# Nanobody designs against an anti-sigma factor antagonist

Target, an anti-sigma factor antagonist from Candidatus Hydrogenedentes (possibly one domain of it): MLNIERLESGDVTVLRIRGDINEEGVNALRLALMSCLQEGRHNVVLNLAGVAFVSYMGMGALVERLGQLQAAKGDMKLACLSVYIRRLLRTMSLSHVFDCHDTEAQAIQGYVKQAAA

Starting nanobody, numbered sequentially along the chain: EVQLVESGGGLVQTGDSLRLSCAASGSTDGIFIMAWFRQAPGKQRELVARVVLEYITQYADFAKVRFTISRDTAKQTVYLQMSSLRPEDTAVYYCAVSVIDKWYWGQGTQVTVSS

In silico complex, binder last:
């Protein structure tokens, strides 16, 4: 079961994810991100501290939602990736597709720096 | 196994346009990334553009304004539309696709841009 905690920090929406991003869990994440899109909340941070596994289907869903957020002039930044998830991104040649940060605070800061530039 | 067939290269003049095509065949259901790379004489192979699934396109800085990548998923074909070509775009252009942890490469098609 995938648990998603949503909170706001200014113009940034943070989703703290706990569980596996797999076939069973991915739909909850897709819906949470669709809610952000529909509400005009296009600056998203996914905190993956509670995520041990991402399936191929899960990764496809992340790419889909990133594309939608970027089309809306936003982004989906990733934070708190385990060594496993970092390796998965590299193996799938996706290391440079997502903007990844060590901490949630750094990911939020990434939007502040973008807005100032 | 995936087989790639590139086409559309040739000799053109500065300012011309070209459209490169690459058709993927074989076990194509798992293709996650389709991309174009180029290699000029004496230089390292470099990314030109890629498309991730149907949703994300990314470009090298030199390509952002003048080149467009697109994918026809039904035909498993990737295109590179090149506009305002310059002599520095002269290179062998390679199609590449990624299936999970494995890359497949085409044979390359020569693009030569004269002054």
């Amino acid at each position: 079961m995938l648990n998603i905690e949503r909170l706001e920090s200014g113009d940034v929406t943070v989703l703290r994810i706990r569980g596996d991003i797999n076939e069973e869990g991915v739909n909850a994440l897709r819906l949470a991100l669709m809610s952000c899109l529909q509400e005009g909340r296009h600056n998203v941070v996914l905190n993956l501290a509670g995520v041990a596994f991402v399936s191929y289907m899960g990764m496809g869903a992340l790419v889909e939602r990133l594309g939608q957020l970027q089309a809306a002039k936003g982004d989906m930044k990733l934070a708190c990736l385990s060594v496993y998830i970092r390796r998965l991104l590299r193996t799938m040649s996706l290391s440079h597709v997502f903007d990844c940060h060590d901490t949630e605070a750094q990911a939020i800061q990434g939007y502040v720096k973008q807005a100032a530039a | 196994e995936v087989q790639l067939v590139e086409s559309g290269g040739g000799l053109v003049q500065t300012g011309d346009s070209l459209r490169l095509s690459c058709a993927a065949s074989g076990s194509t259901d798992g293709i996650f990334i389709m991309a174009w790379f180029r290699q000029a004489p004496g230089k390292q192979r470099e990314l030109v553009a890629r498309v991730v699934l149907e949703y994300i396109t990314q470009y090298a800085d030199f390509a952002k304004v003048r080149f467009t990548i697109s994918r026809d998923t039904a035909k498993q074909t990737v295109y590179l539309q090149m506009s305002s070509l310059r002599p520095e775009d002269t290179a062998v252009y390679y199609c590449a696709v990624s299936v999970i942890d494995k890359w497949y490469w085409g044979q390359g098609t020569q693009v030569t841009v004269s002054s």

None of these binders was made or tested, and all structures and binding effects are predictions.

## CDR1 and CDR2 side chains

The first design made the change F32V in the starting nanobody, the current lead. In CDR1, Phe32 lay against target Tyr56, Met59, Gly60, Val63, Met92 and Leu94. The predicted verdict was detrimental, and the change was dropped. No reliable pose emerged, but valine was probably too short to cover this broad, mostly nonpolar patch.

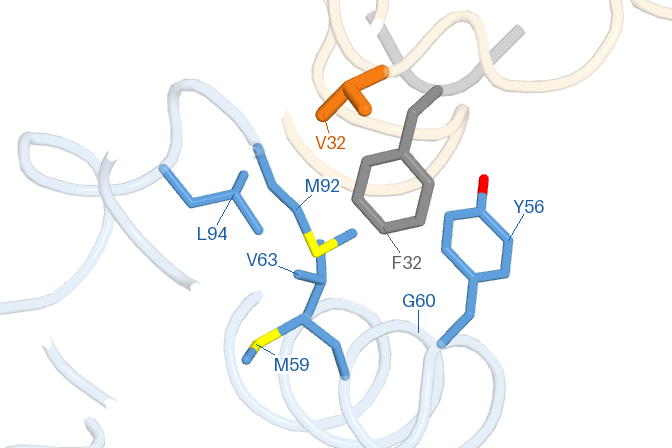
F32V near target Tyr56, Met59, Val63, Met92 and Leu94, with the old side chain gray, the new one orange and target residues blue. Here and below, any dashes link polar atoms that lie close in one sampled model; the discussion ignores those that don't recur across predictions.

I56N changed a CDR2 isoleucine that rested on target Val63 and Leu66. It seemed to hurt predicted binding badly and was not kept. The model could not place this binder with confidence. A polar amide likely made a poor partner for two aliphatic side chains.

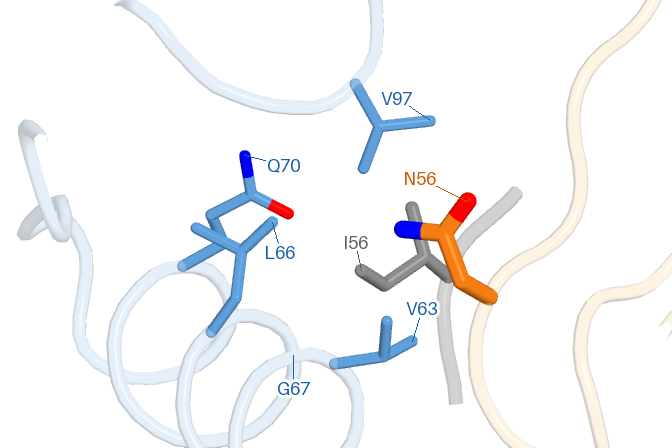
I56N beside target Val63, Leu66 and Gly67.

R50G removed the CDR2 side chain that hydrogen-bonded to the backbone of target Ser93. The predicted call was sharply reduced binding, so Arg50 stayed. The pose was uncertain. Glycine could not supply that bond and may also have loosened the strand leading into CDR2.

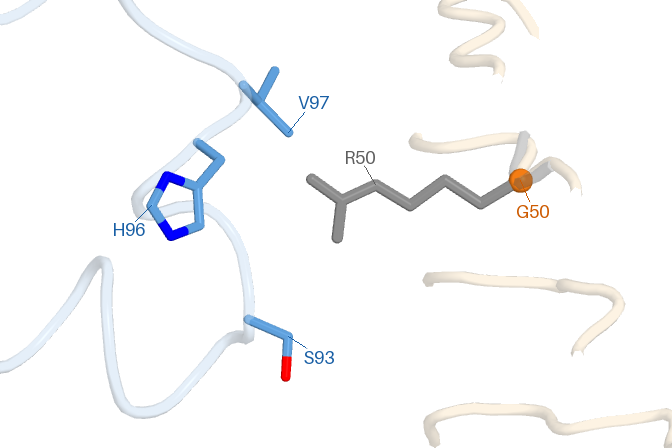
R50G overlaid on the earlier design's pose, near target Ser93, His96 and Val97.

## Positions along the target's helical face

Y55Q/I100L changed Tyr55 in CDR2, which contacted target Val63 and Glu64, and Ile100 in CDR3, which touched target Tyr56. The pair was predicted to be highly detrimental and was discarded. No dependable complex resulted. Losing the ring's flat packing surface may have mattered, though neither change could be blamed individually.

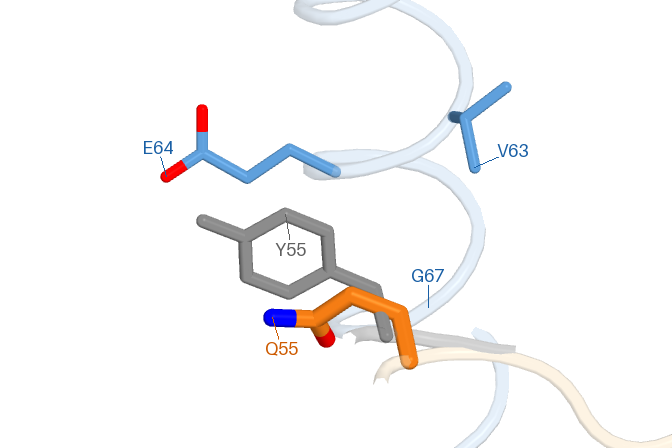
Y55Q beside target Val63, Glu64 and Gly67.

G30D/I56L altered CDR1's Gly30, whose backbone hydrogen-bonded to target Tyr56, and Ile56, the partner of target Val63 and Leu66. Modelled binding suffered, and the current lead held. The binder's placement was unresolved. Aspartate could have restricted a backbone that needed glycine's freedom, or leucine's different branching could have fitted poorly.

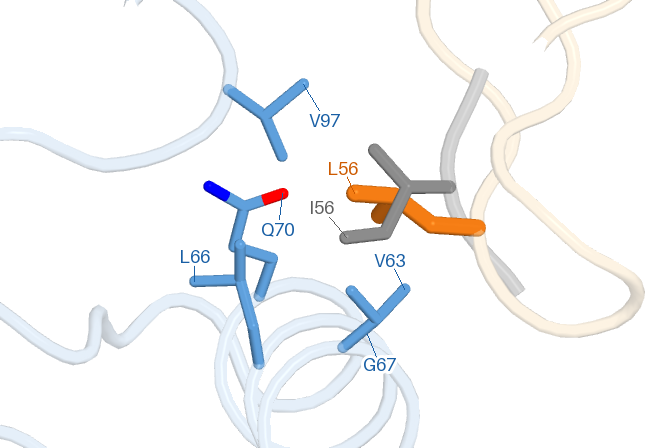
I56L near target Val63, Leu66 and Gly67.

R50N/Y55W replaced Arg50, bonded to the target's Ser93 backbone, and Tyr55, which lay over target Val63 and Glu64. The prediction was much weaker binding, and both changes were dropped. With no trustworthy pose, the explanation remained tentative: asparagine lacked arginine's reach, and tryptophan needed more room than tyrosine.

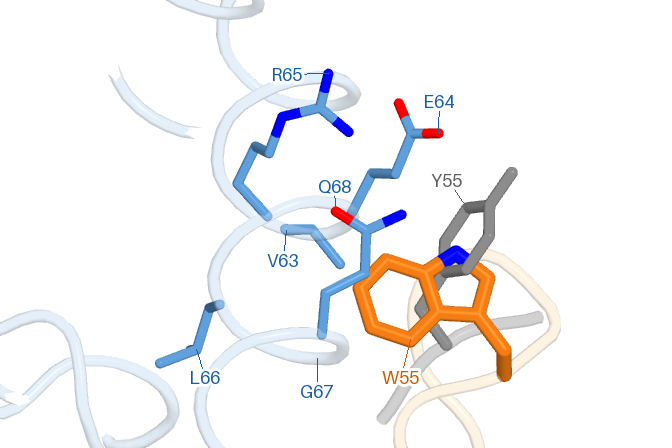
Y55W superimposed on the earlier design's pose, beside target Val63, Glu64 and Gly67.

F32A/Y55P exchanged two rings, Phe32 on the patch around target Met59 and Met92, and Tyr55 on target Val63 and Glu64. The computed verdict was detrimental, leaving the current lead in place. The docking was uncertain. Both changes reduced packing surface, and proline may also have bent CDR2.

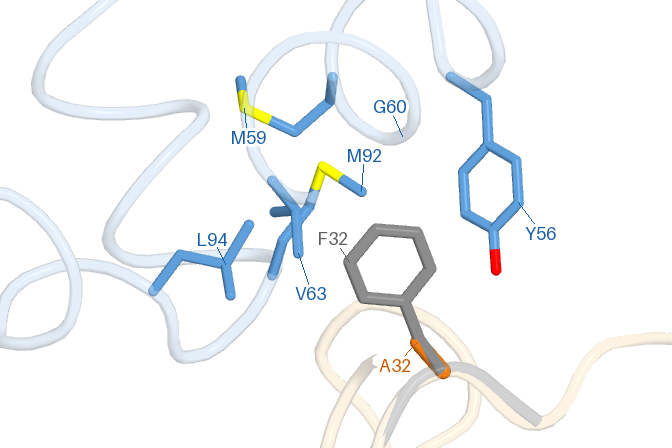
F32A laid over the earlier design's pose, near target Tyr56, Met59, Val63 and Met92.

L53I/D101Q changed CDR2's Leu53, which sat on target Gly60 and Val63, and CDR3's Asp101, which only grazed target Thr91. The pair seemed to hurt predicted binding and was set aside. No firm contacts could be read. Isoleucine's branch near the backbone may have suited the helix surface less well, but the lost charge could also have been responsible.

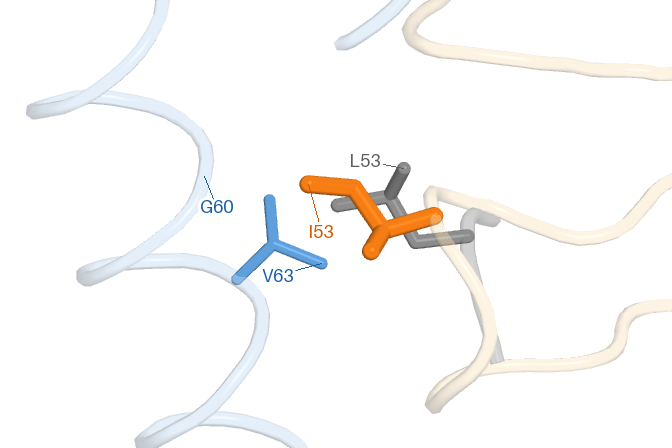
L53I against target Gly60 and Val63.

## Around target Val63 and the Ser93 loop

F32R/V52Y changed Phe32, which covered the nonpolar patch including target Met92 and Leu94, and CDR2's Val52, which touched target Val63. Binding was predicted to fall steeply, so neither change was kept. The model settled on no convincing pose. A charge on that patch and a bulky ring next to it were both plausible causes.

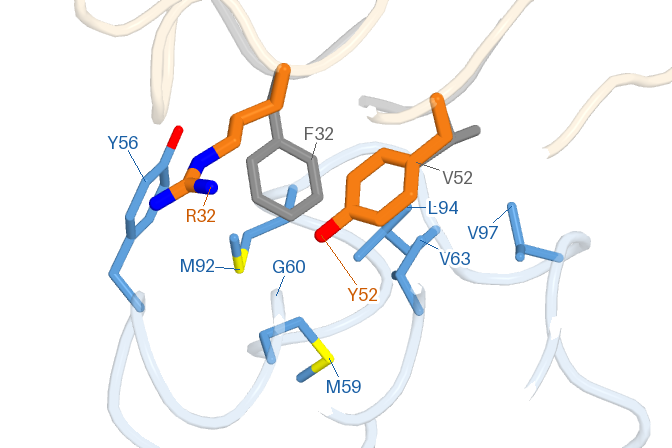
F32R/V52Y overlaid on the earlier design's pose, near target Met59, Val63, Met92, Leu94 and Val97.

Q58V replaced a CDR2 glutamine that hydrogen-bonded to the backbone of target His96. The predicted verdict was detrimental, and Gln58 remained. The complex was poorly defined, but valine had no polar group with which to keep that bond, which may explain the decline.

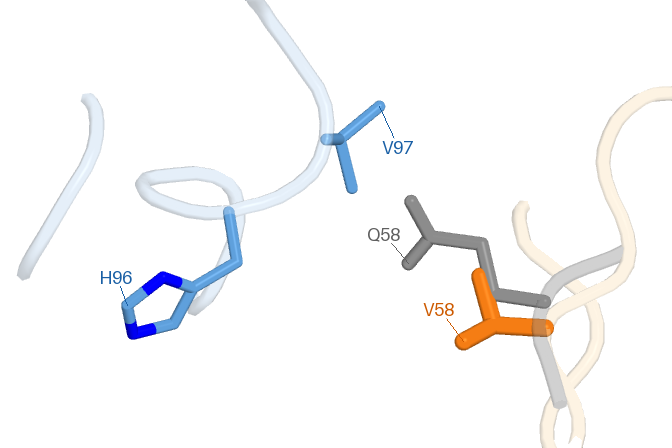
Q58V near target His96 and Val97.

V52W enlarged Val52, the small side chain against target Val63. This appeared to hurt modelled binding and was discarded. Its pose was unreliable. Tryptophan probably crowded the site, an interpretation that also fitted the earlier design with tyrosine here.

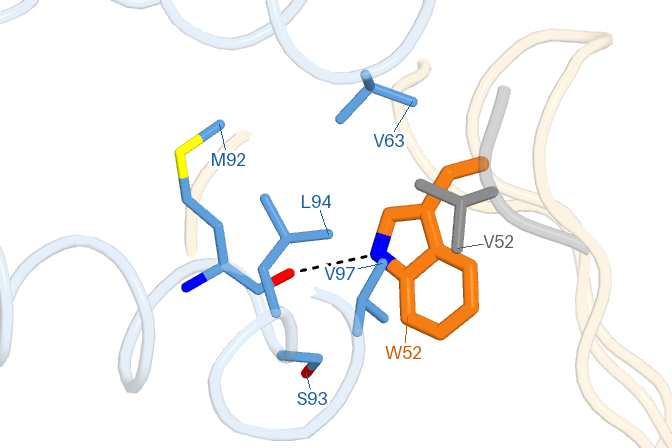
V52W among target Val63, Met92, Leu94 and Val97.

G30L/I33G changed two CDR1 residues: Gly30, with its backbone bond to target Tyr56, and Ile33, which leaned on target Ser93. The predicted call was greatly reduced binding, and the starting nanobody remained the current lead. No binding mode was clear. Moving the glycine may have reshaped the loop, while the side chain facing Ser93 was also lost.

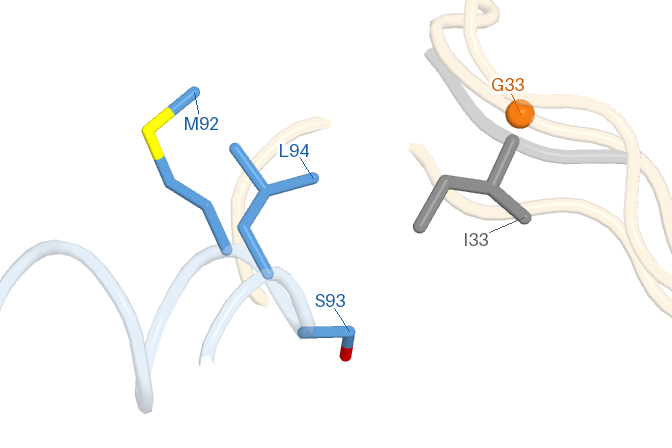
I33G superimposed on the earlier design's pose, near target Met92, Ser93 and Leu94.

## CDR3 and the neighbouring nonpolar patch

L53F/I100S changed Leu53, on target Gly60 and Val63, and Ile100, on target Tyr56. The predicted verdict was strongly beneficial, and this design became the current lead. The pose shifted. Phe53 kept the leucine's contacts and added target Met59 and Met92, while the Ser100 backbone hydrogen-bonded to the target's Thr91 backbone and to its Ser93.

Elsewhere, Val52 reached target Val97, Ile56 reached target Gly67, and the binder's Ser98 gained a backbone bond to target Ser93. Gly30 lost its bond to target Tyr56, and Phe32 lost target Met59 and Gly60. A smaller residue at 100 may have let CDR3 settle against the target loop, though this design alone could not apportion the credit.

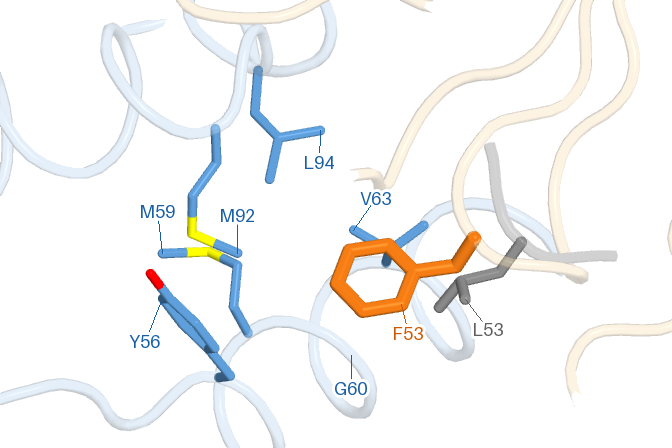
L53F near target Met59, Gly60, Val63 and Met92.

F53L restored leucine in place of the ring that touched target Met59, Gly60, Val63 and Met92. It seemed to help predicted binding and was carried forward in the new current lead. Leu53 contacted only target Gly60 and Val63, and Ser98 lost its backbone bond to target Ser93, but Phe32 picked up target Met59 and Leu94. The two phenylalanines had probably competed for one patch. With only I100S remaining, the gain over the start could be assigned to that change.

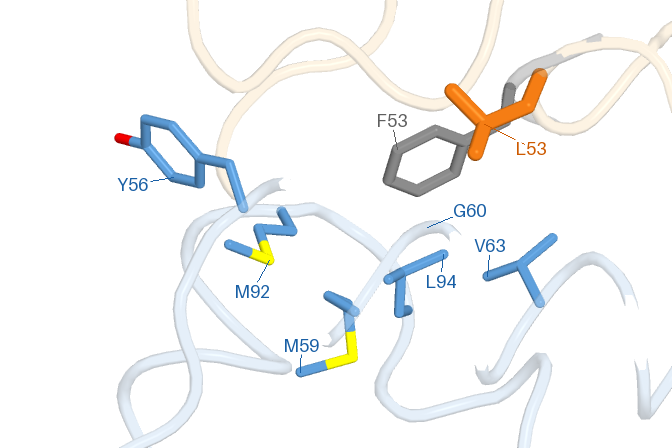
F53L near target Met59, Gly60, Val63 and Met92.

S98H replaced a CDR3 serine whose side chain hydrogen-bonded to target Ser93. The prediction was far weaker binding, so Ser98 stayed. His98 packed against Ser93 and bonded to it through both side chain and backbone, yet the binder's Asp101 lost its backbone bond to that residue. The larger ring may have disturbed CDR3's fit, although the contacts did not fully explain so large a drop.

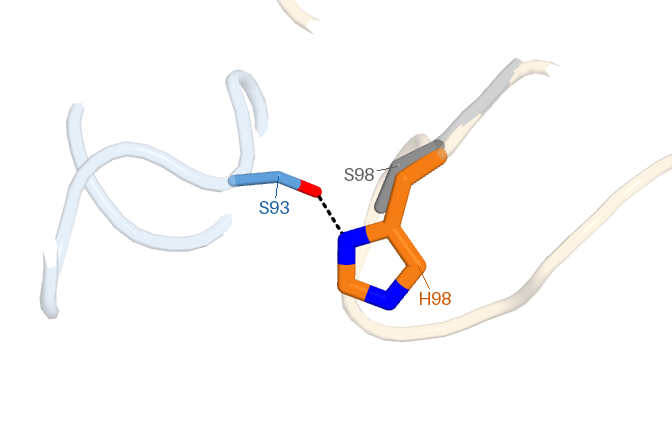
S98H beside target Ser93.

F32L/S100F changed Phe32, now on target Met59, Val63, Met92 and Leu94, and Ser100, bonded through its backbone to target Thr91 and Ser93. The computed verdict was severely detrimental, and the pair was dropped. The pose moved. Leu32 touched target Tyr56, Met92 and Leu94, while Phe100 lay against target Tyr56 and Met92 and made a backbone bond to Tyr56.

Gly30 regained its bond to target Tyr56, but binder positions 98, 100 and 101 all lost theirs to target Ser93. Bulk at 100 may have pulled CDR3 away from the target loop, though the smaller side chain at 32 could have contributed.

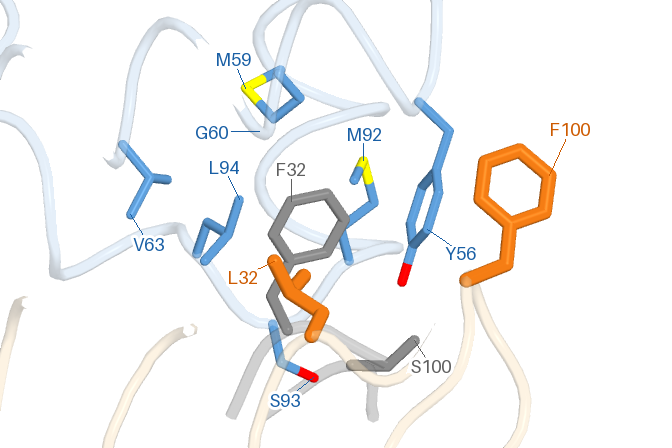
F32L/S100F near target Tyr56, Met59, Val63, Met92, Ser93 and Leu94.

## The whole interface

The best design differed from the start only by I100S, had a confidently modelled interface, and was predicted to bind far better.

Its sequence: EVQLVESGGGLVQTGDSLRLSCAASGSTDGIFIMAWFRQAPGKQRELVARVVLEYITQYADFAKVRFTISRDTAKQTVYLQMSSLRPEDTAVYYCAVSVSDKWYWGQGTQVTVSS

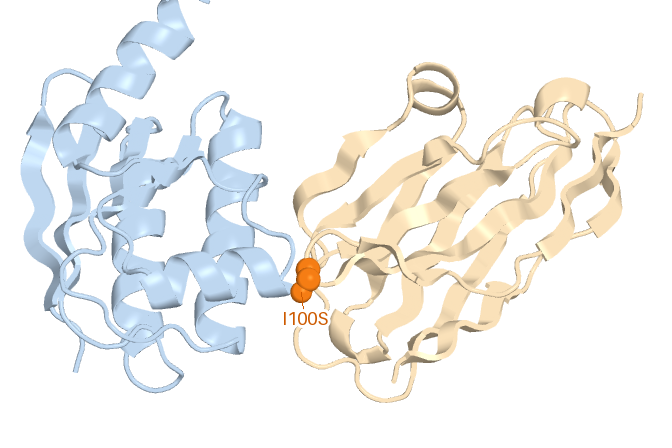
The final complex, with the target pale blue, the binder pale orange and the changed Ser100 side chain as orange spheres.

The predictions favored nonpolar cover around target Val63. On the binder, that meant an aromatic Phe32 spanning target Met59, Val63, Met92 and Leu94, a compact Val52 against target Val63 and Val97, Leu53 over target Gly60, and an aliphatic Ile56 along target Leu66 and Gly67. Tyr55 covered target Val63 and Glu64, and Ile33 rested on target Ser93, though both were changed only in pairs.

At target Thr91 and Ser93, the predictions favored small serines at binder positions 98 and 100, with hydrogen bonds from the Ser98 side chain and the backbones of Ser100 and Asp101. The long polar Arg50 and Gln58 were worth keeping in the starting design, although their bonds did not appear in the final interface.

The predictions argued against shrinking position 32, making 56 polar, or placing bulky side chains at 52, 53, 98 or 100. Extra contacts at one residue were no guarantee of better predicted binding when a neighbour lost its own.